# Tuning a minibinder against a DUF951 protein

Our target was a DUF951 domain-containing protein from a Chloroflexota bacterium, possibly just one domain of it.

Target sequence: MPHESRKDRRRDLPKDRPKDREVVPFEVGDTVVLRKPHPCGSSEWKVYRIGADIGLLCSGCRRRVMLERPIVQRRMKSRTPVKS

Starting binder, 83 residues: GDDDDDDDDDDDDKALLQEYKEYIKEQLDKLKKKGKSVKVYVEELGIEVEDYDDLYDLIDKLVKKKDFKALEEINKQVMDLLQ

Backbone model:
Amino acid sequence: MPHESRKDRRRDLPKDRPKDREVVPFEVGDTVVLRKPHPCGSSEWKVYRIGADIGLLCSGCRRRVMLERPIVQRRMKSRTPVKS
Amino acid sequence: GDDDDDDDDDDDDKALLQEYKEYIKEQLDKLKKKGKSVKVYVEELGIEVEDYDDLYDLIDKLVKKKDFKALEEINKQVMDLLQ
């Protein structure tokens, strides 16, 4: 019986806690999609600064927002590195 | 461990809520400068607002309440009016 027929262990926890993961290696130029869109309608951001906070440039309207790194990591749906 | 105790203070949205506030108010300023009337219906709250001052005030309140859905409704209508 390797697997239970109902997926319960993960069900009780609201997902694997990404808080325990290592720091995401953001780079300037990365494209990040966040769960909540910018009010202009875009959910896509380009990283323009990396430090204690992550600077994000909205791809739709070019406004800039600074978010703390842990917030970006929690809110991120995907990251496309600027270079492969 | 002990987790999800005091760190659920929910400030994660603070920067985005501030951006919503600033973006929408900027669009409203453009409308007002053009001399246009404003009329916004907020389905989430079941209210209609036709006064710029009341709308600015409502936006501030919605930011404090973290009501993204209502803010998105206002934003869409304001952007449509700017067309």

The site on the target spanned loops (K36 to C40, C61, E68), strands (L34, W45, R63, V65 to L67) and a helical patch (I71, R74, R75). The binder met it mainly with helix 1, helped by helix 3. All structures and effects on binding here were computed, not measured, with each verdict reflecting a structure prediction model's assessment of the interface.

Every mutation was in the binder, and each mutant was built from and compared with the current lead, initially the starting design.

## D12M/A15H/E19M

We began in helix 1. D12 formed a salt bridge with target R74 and a backbone hydrogen bond with R75, while A15 only grazed target V65 to L67. E19 lay against target H38, R63 and V65, hydrogen bonding to the histidine and pairing with the arginine.

This mutant was predicted to bind far more tightly and became the current lead. In a shifted pose, M12 met target I71, H15 rested on L67 and hydrogen bonded to E68, and M19 nestled among H38, P39, W45 and V65. Binder D8 and D9 took over pairing with target R74 and R75. Better coverage of nonpolar surface probably helped, though the mutations came together.

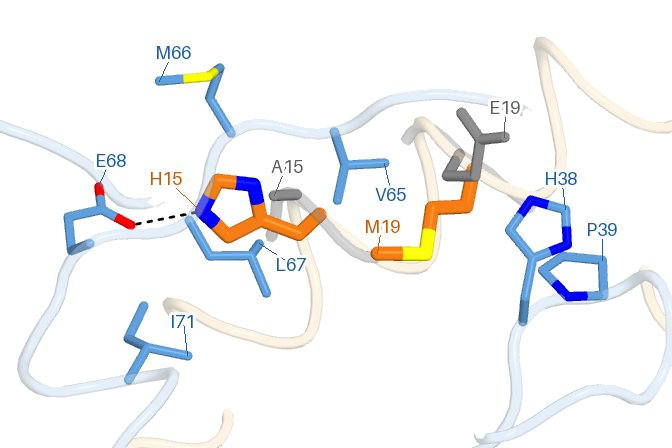
E19M and A15H near target H38, P39 and V65 to E68, with old side chains gray, new ones orange and target residues blue. In every panel, a dashed line is a polar contact in that particular model; the text goes by what most predictions agree on, which may be fewer bonds.

## Y23F

Further along helix 1, Y23 covered target H38, P39, C40 and C61. Removing its hydroxyl left predicted affinity about the same, and the current lead stayed. Phenylalanine kept all those neighbors, suggesting that the ring did the work.

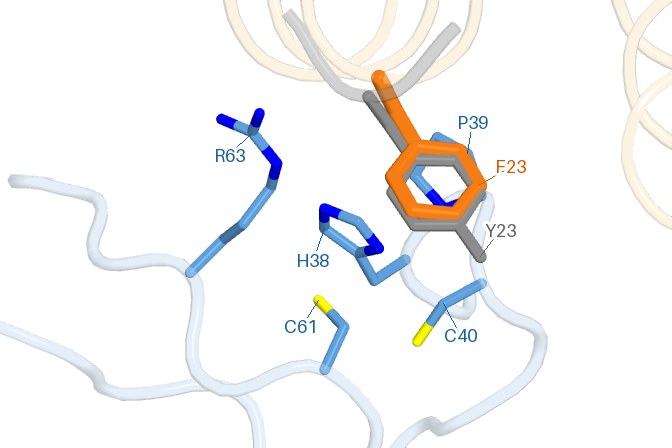
Y23F with target H38, P39, C40 and C61.

## M12L/Y20W/Y23H

Here M12 had touched target I71, Y20 had leaned on P39, and Y23 had covered the H38 loop and C61. The combination came out far behind in the prediction. The binder moved, with L12 reaching target L34, L67 and R75 and W20 spreading over P37 to P39, but H23 lost H38 and C61. The smaller, more polar ring may have cost something, although we could not separate the effects.

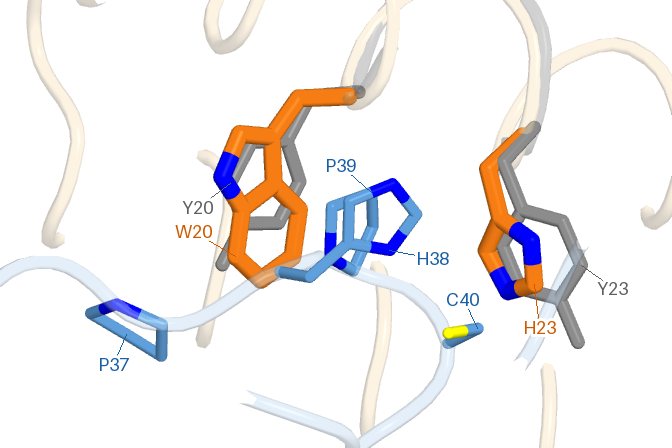
Y23H and Y20W near target P37 to C40, with the old binder laid onto the new pose.

## E22P

Binder E22 formed a salt bridge with target R63. Proline there was expected to reduce affinity sharply. The model could no longer place the binder reliably, plausibly because proline both removed the charge and disrupted helix 1.

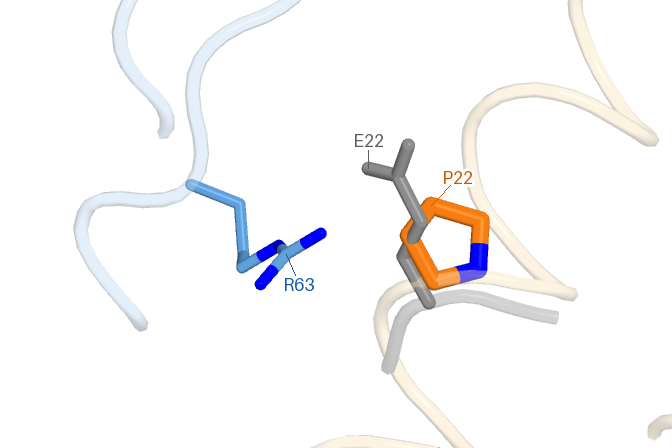
E22P and target R63.

## N75A

Over in helix 3, N75 hydrogen bonded to the backbone of target P39. With alanine, the binder was predicted to bind much more weakly. A75 made no lasting contact, so that hydrogen bond was probably an important anchor.

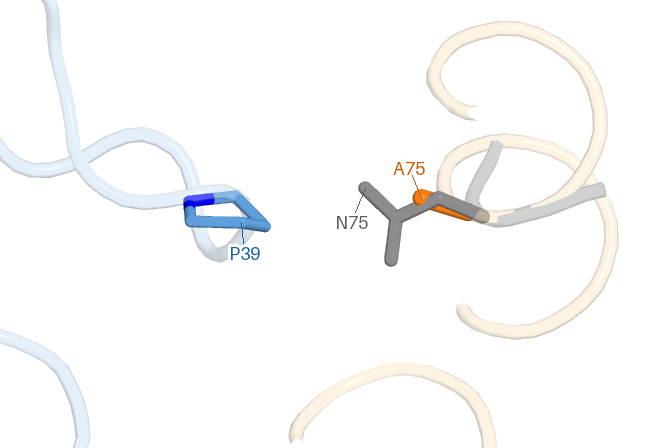
N75A and target P39.

## M19Q

Back in helix 1, M19 sat among target H38, P39, W45 and V65. Glutamine came out level in the prediction and was not adopted. It lost W45 but kept the rest, so a flexible, uncharged side chain of similar length apparently sufficed.

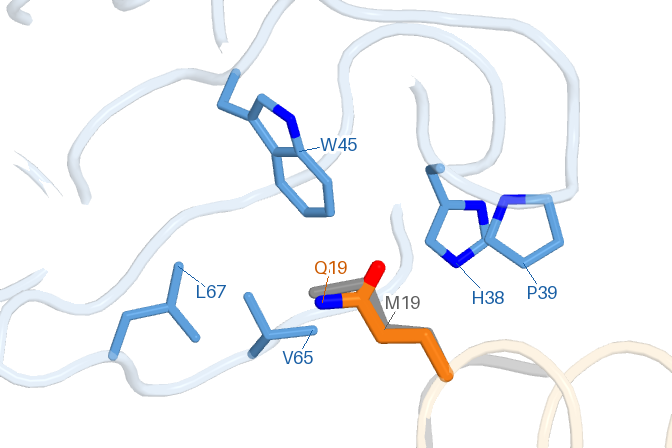
M19Q with target H38, P39, W45 and V65.

## M12G/L16T/M19I

Binder M12 had rested on target I71, L16 had brushed K36 and P37, and M19 had occupied its spot beside W45. Predicted affinity fell steeply, and no trustworthy pose emerged. Glycine and beta-branched residues favor helices less than the residues they replaced, which may have contributed, but no single culprit could be identified.

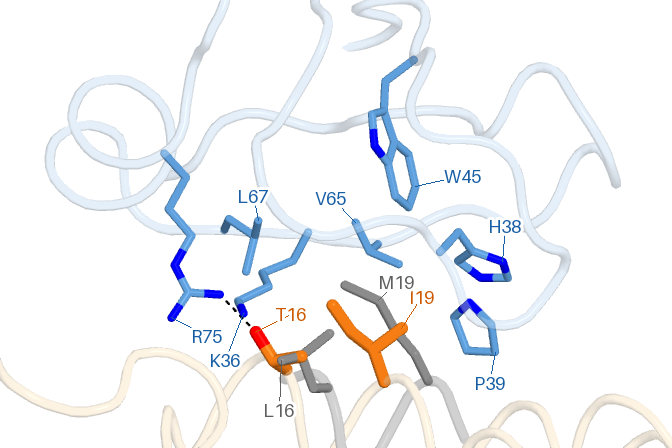
M19I and L16T near target K36, H38, P39, W45 and V65.

## H15L

Binder H15 lay on target L67 and hydrogen bonded to E68. Leucine was expected to reduce affinity greatly. It still touched L67 but could not hydrogen bond, hinting that nonpolar contact alone was insufficient.

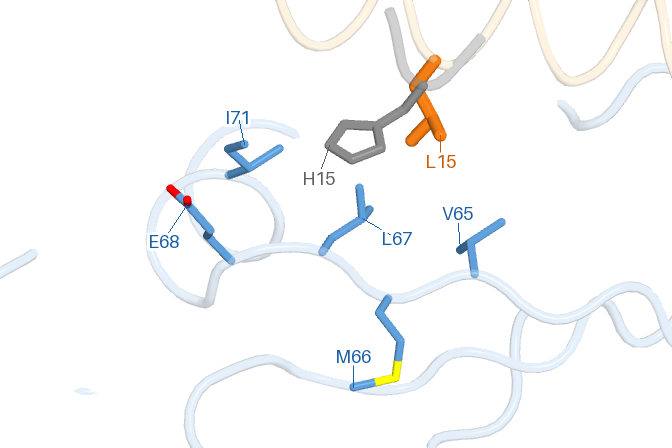
H15L with target V65 to E68.

## H15V

What about valine in place of that histidine, the partner of target L67 and E68? This mutant finished far behind in the prediction. V15 touched target V65 as well as L67, but that evidently did not make up for losing the ring and its bond to E68.

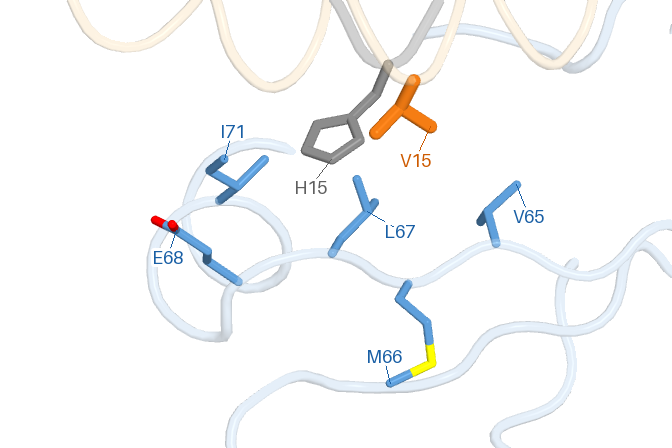
H15V beside target V65, L67 and E68.

## D7N/D9Y/D11N

In the binder's acidic opening stretch, D7 had no regular partner, D9 paired with target R75, and D11 touched I71. The mutant was predicted to bind more weakly. As the pose shifted, N11 hydrogen bonded to target E68, while N7 and Y9 found no stable partners. Binder D8 lost target R74, though D10 picked up both R74 and R75. Less negative charge near those arginines was one possible cause.

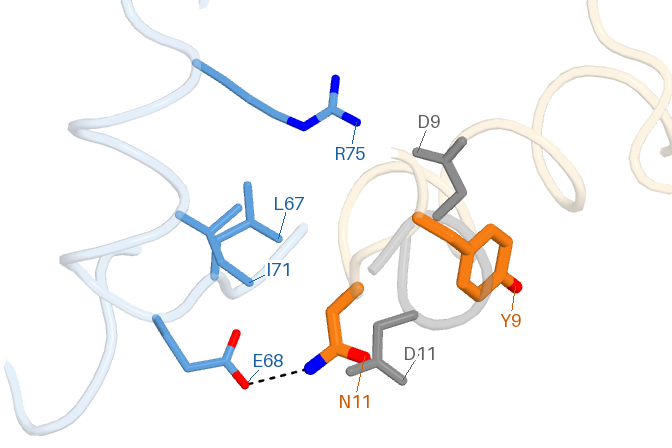
D11N and D9Y near target E68, I71 and R75.

## Y23T

We returned to binder Y23, the ring over target H38, P39, C40 and C61. Threonine brought a large drop in expected affinity. It reached only P39, and the binder shifted, probably because so short a side chain could not cover the patch.

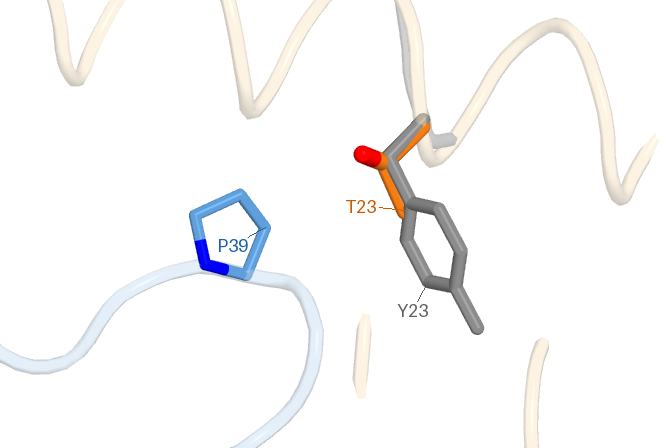
Y23T and target P39, with the old binder laid onto the new pose.

## H15K

Next, lysine replaced binder H15, which had engaged target L67 and E68. The prediction put it far behind. Despite its positive charge, K15 touched L67 without pairing with E68, and binder D8 lost its salt bridge to target R74. Histidine's shape and hydrogen bonding together seemed to suit this spot.

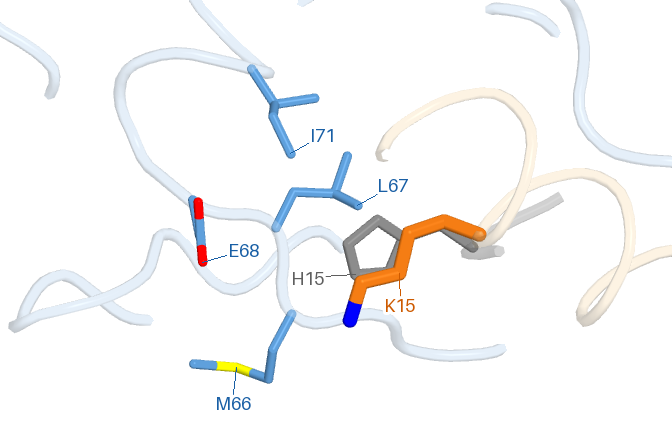
H15K near target L67 and E68.

## D7Y/M19F/E22D

Binder D7 had no consistent contact, M19 sat between the target's H38 loop, W45 and V65, and E22 paired with R63. This mutant was expected to bind much more weakly. The model found no dependable arrangement. A rigid ring might have crowded position 19, or aspartate fallen short of R63, but neither was tested alone.

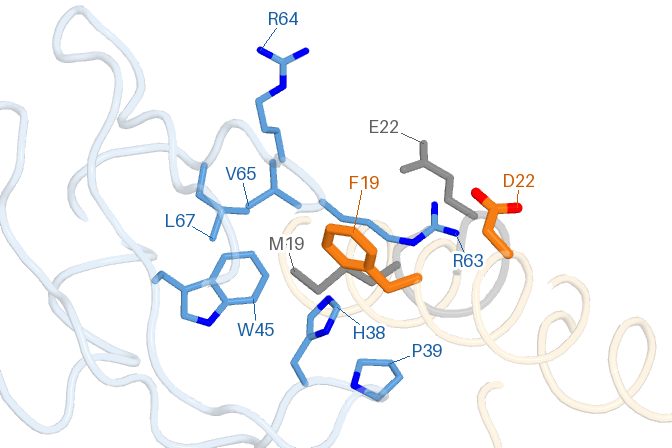
M19F and E22D near target H38, P39, W45, R63 and V65.

## Y20N

Binder Y20 rested against target P39. Asparagine was expected to reduce affinity drastically, and the binder's placement became uncertain. Aromatic rings stack well on proline, and a small amide probably could not substitute.

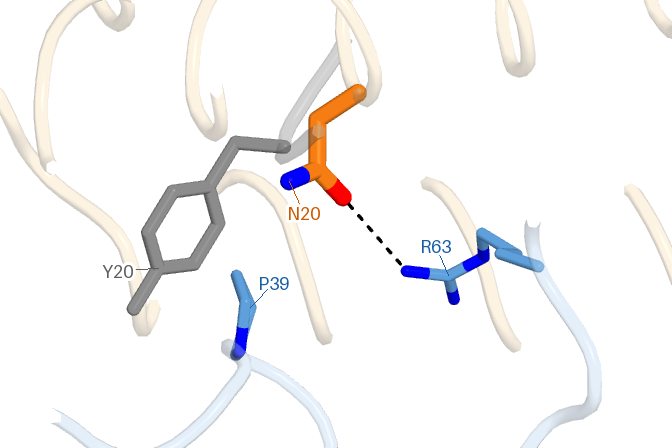
Y20N with target P39 and R63.

## M12D

This mutation restored the original aspartate where binder M12 touched target I71. It came out behind in the prediction. D12 formed salt bridges with target K36 and R75, but the I71 contact went, as did binder D9's pairing with R75. Methionine thus appeared to account for part of the earlier gain.

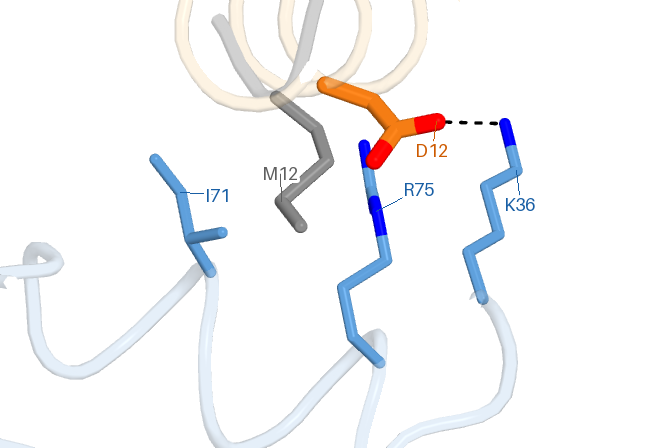
M12D with target K36, I71 and R75.

## Y20Q

Glutamine then replaced binder Y20, the ring against target P39. Predicted binding was far weaker, with no reliable pose. The longer amide failed like the shorter one, again pointing to the lost ring.

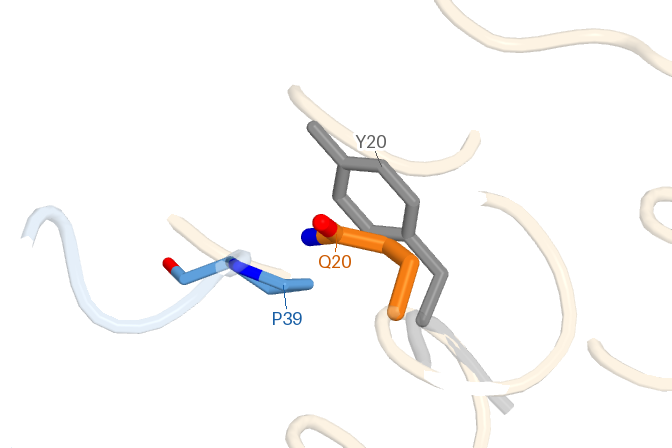
Y20Q and target P39, with the mutant laid onto the earlier design's pose.

## K14R

Binder K14, in helix 1, had no persistent contact with the target. Arginine was expected to enhance affinity, and this mutant became the current lead. R14 had no lasting partner either, so the contacts did not explain the gain.

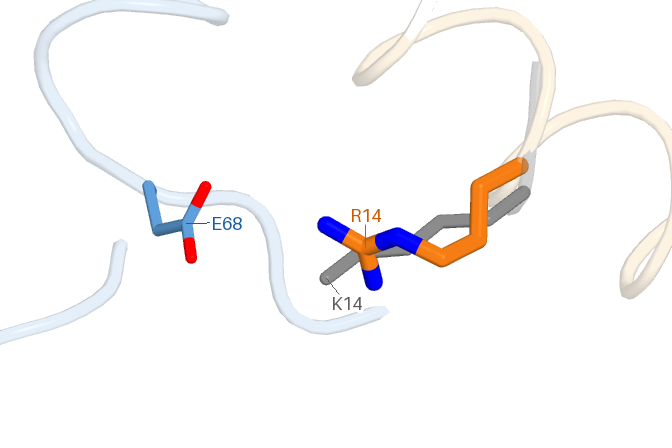
K14R and target E68.

## What the target wanted

The best design carried D12M/K14R/A15H/E19M and came out far ahead of the start in the prediction, with a confidently modelled interface.

Final binder: GDDDDDDDDDDMDRHLLQMYKEYIKEQLDKLKKKGKSVKVYVEELGIEVEDYDDLYDLIDKLVKKKDFKALEEINKQVMDLLQ

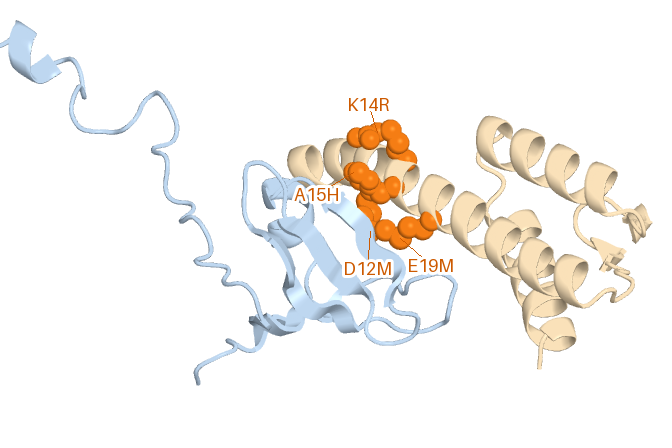
The final complex, with the target pale blue, the binder pale orange and side chains that differ from the start as orange spheres.

So what did the predictions favor? Around the target's P39 loop, they favored aromatic rings on the binder, tyrosine at 20 and tyrosine or phenylalanine at 23, plus the backbone hydrogen bond from binder N75. Binder position 19 accepted methionine or glutamine.

Toward target L67 and I71, they preferred methionine to aspartate at binder position 12, and histidine at 15, although its bond to E68 was absent from the final model. Acidic binder residues flanked this core, with D8 and D9 meeting target R74 and R75, and E22 and E26 meeting R63. Arginine at binder position 14 was favored for unclear reasons.

The predictions argued against swapping the binder's aromatic rings for small polar side chains, putting leucine, valine or lysine at 15, trimming N75 to alanine, or placing proline in the middle of helix 1.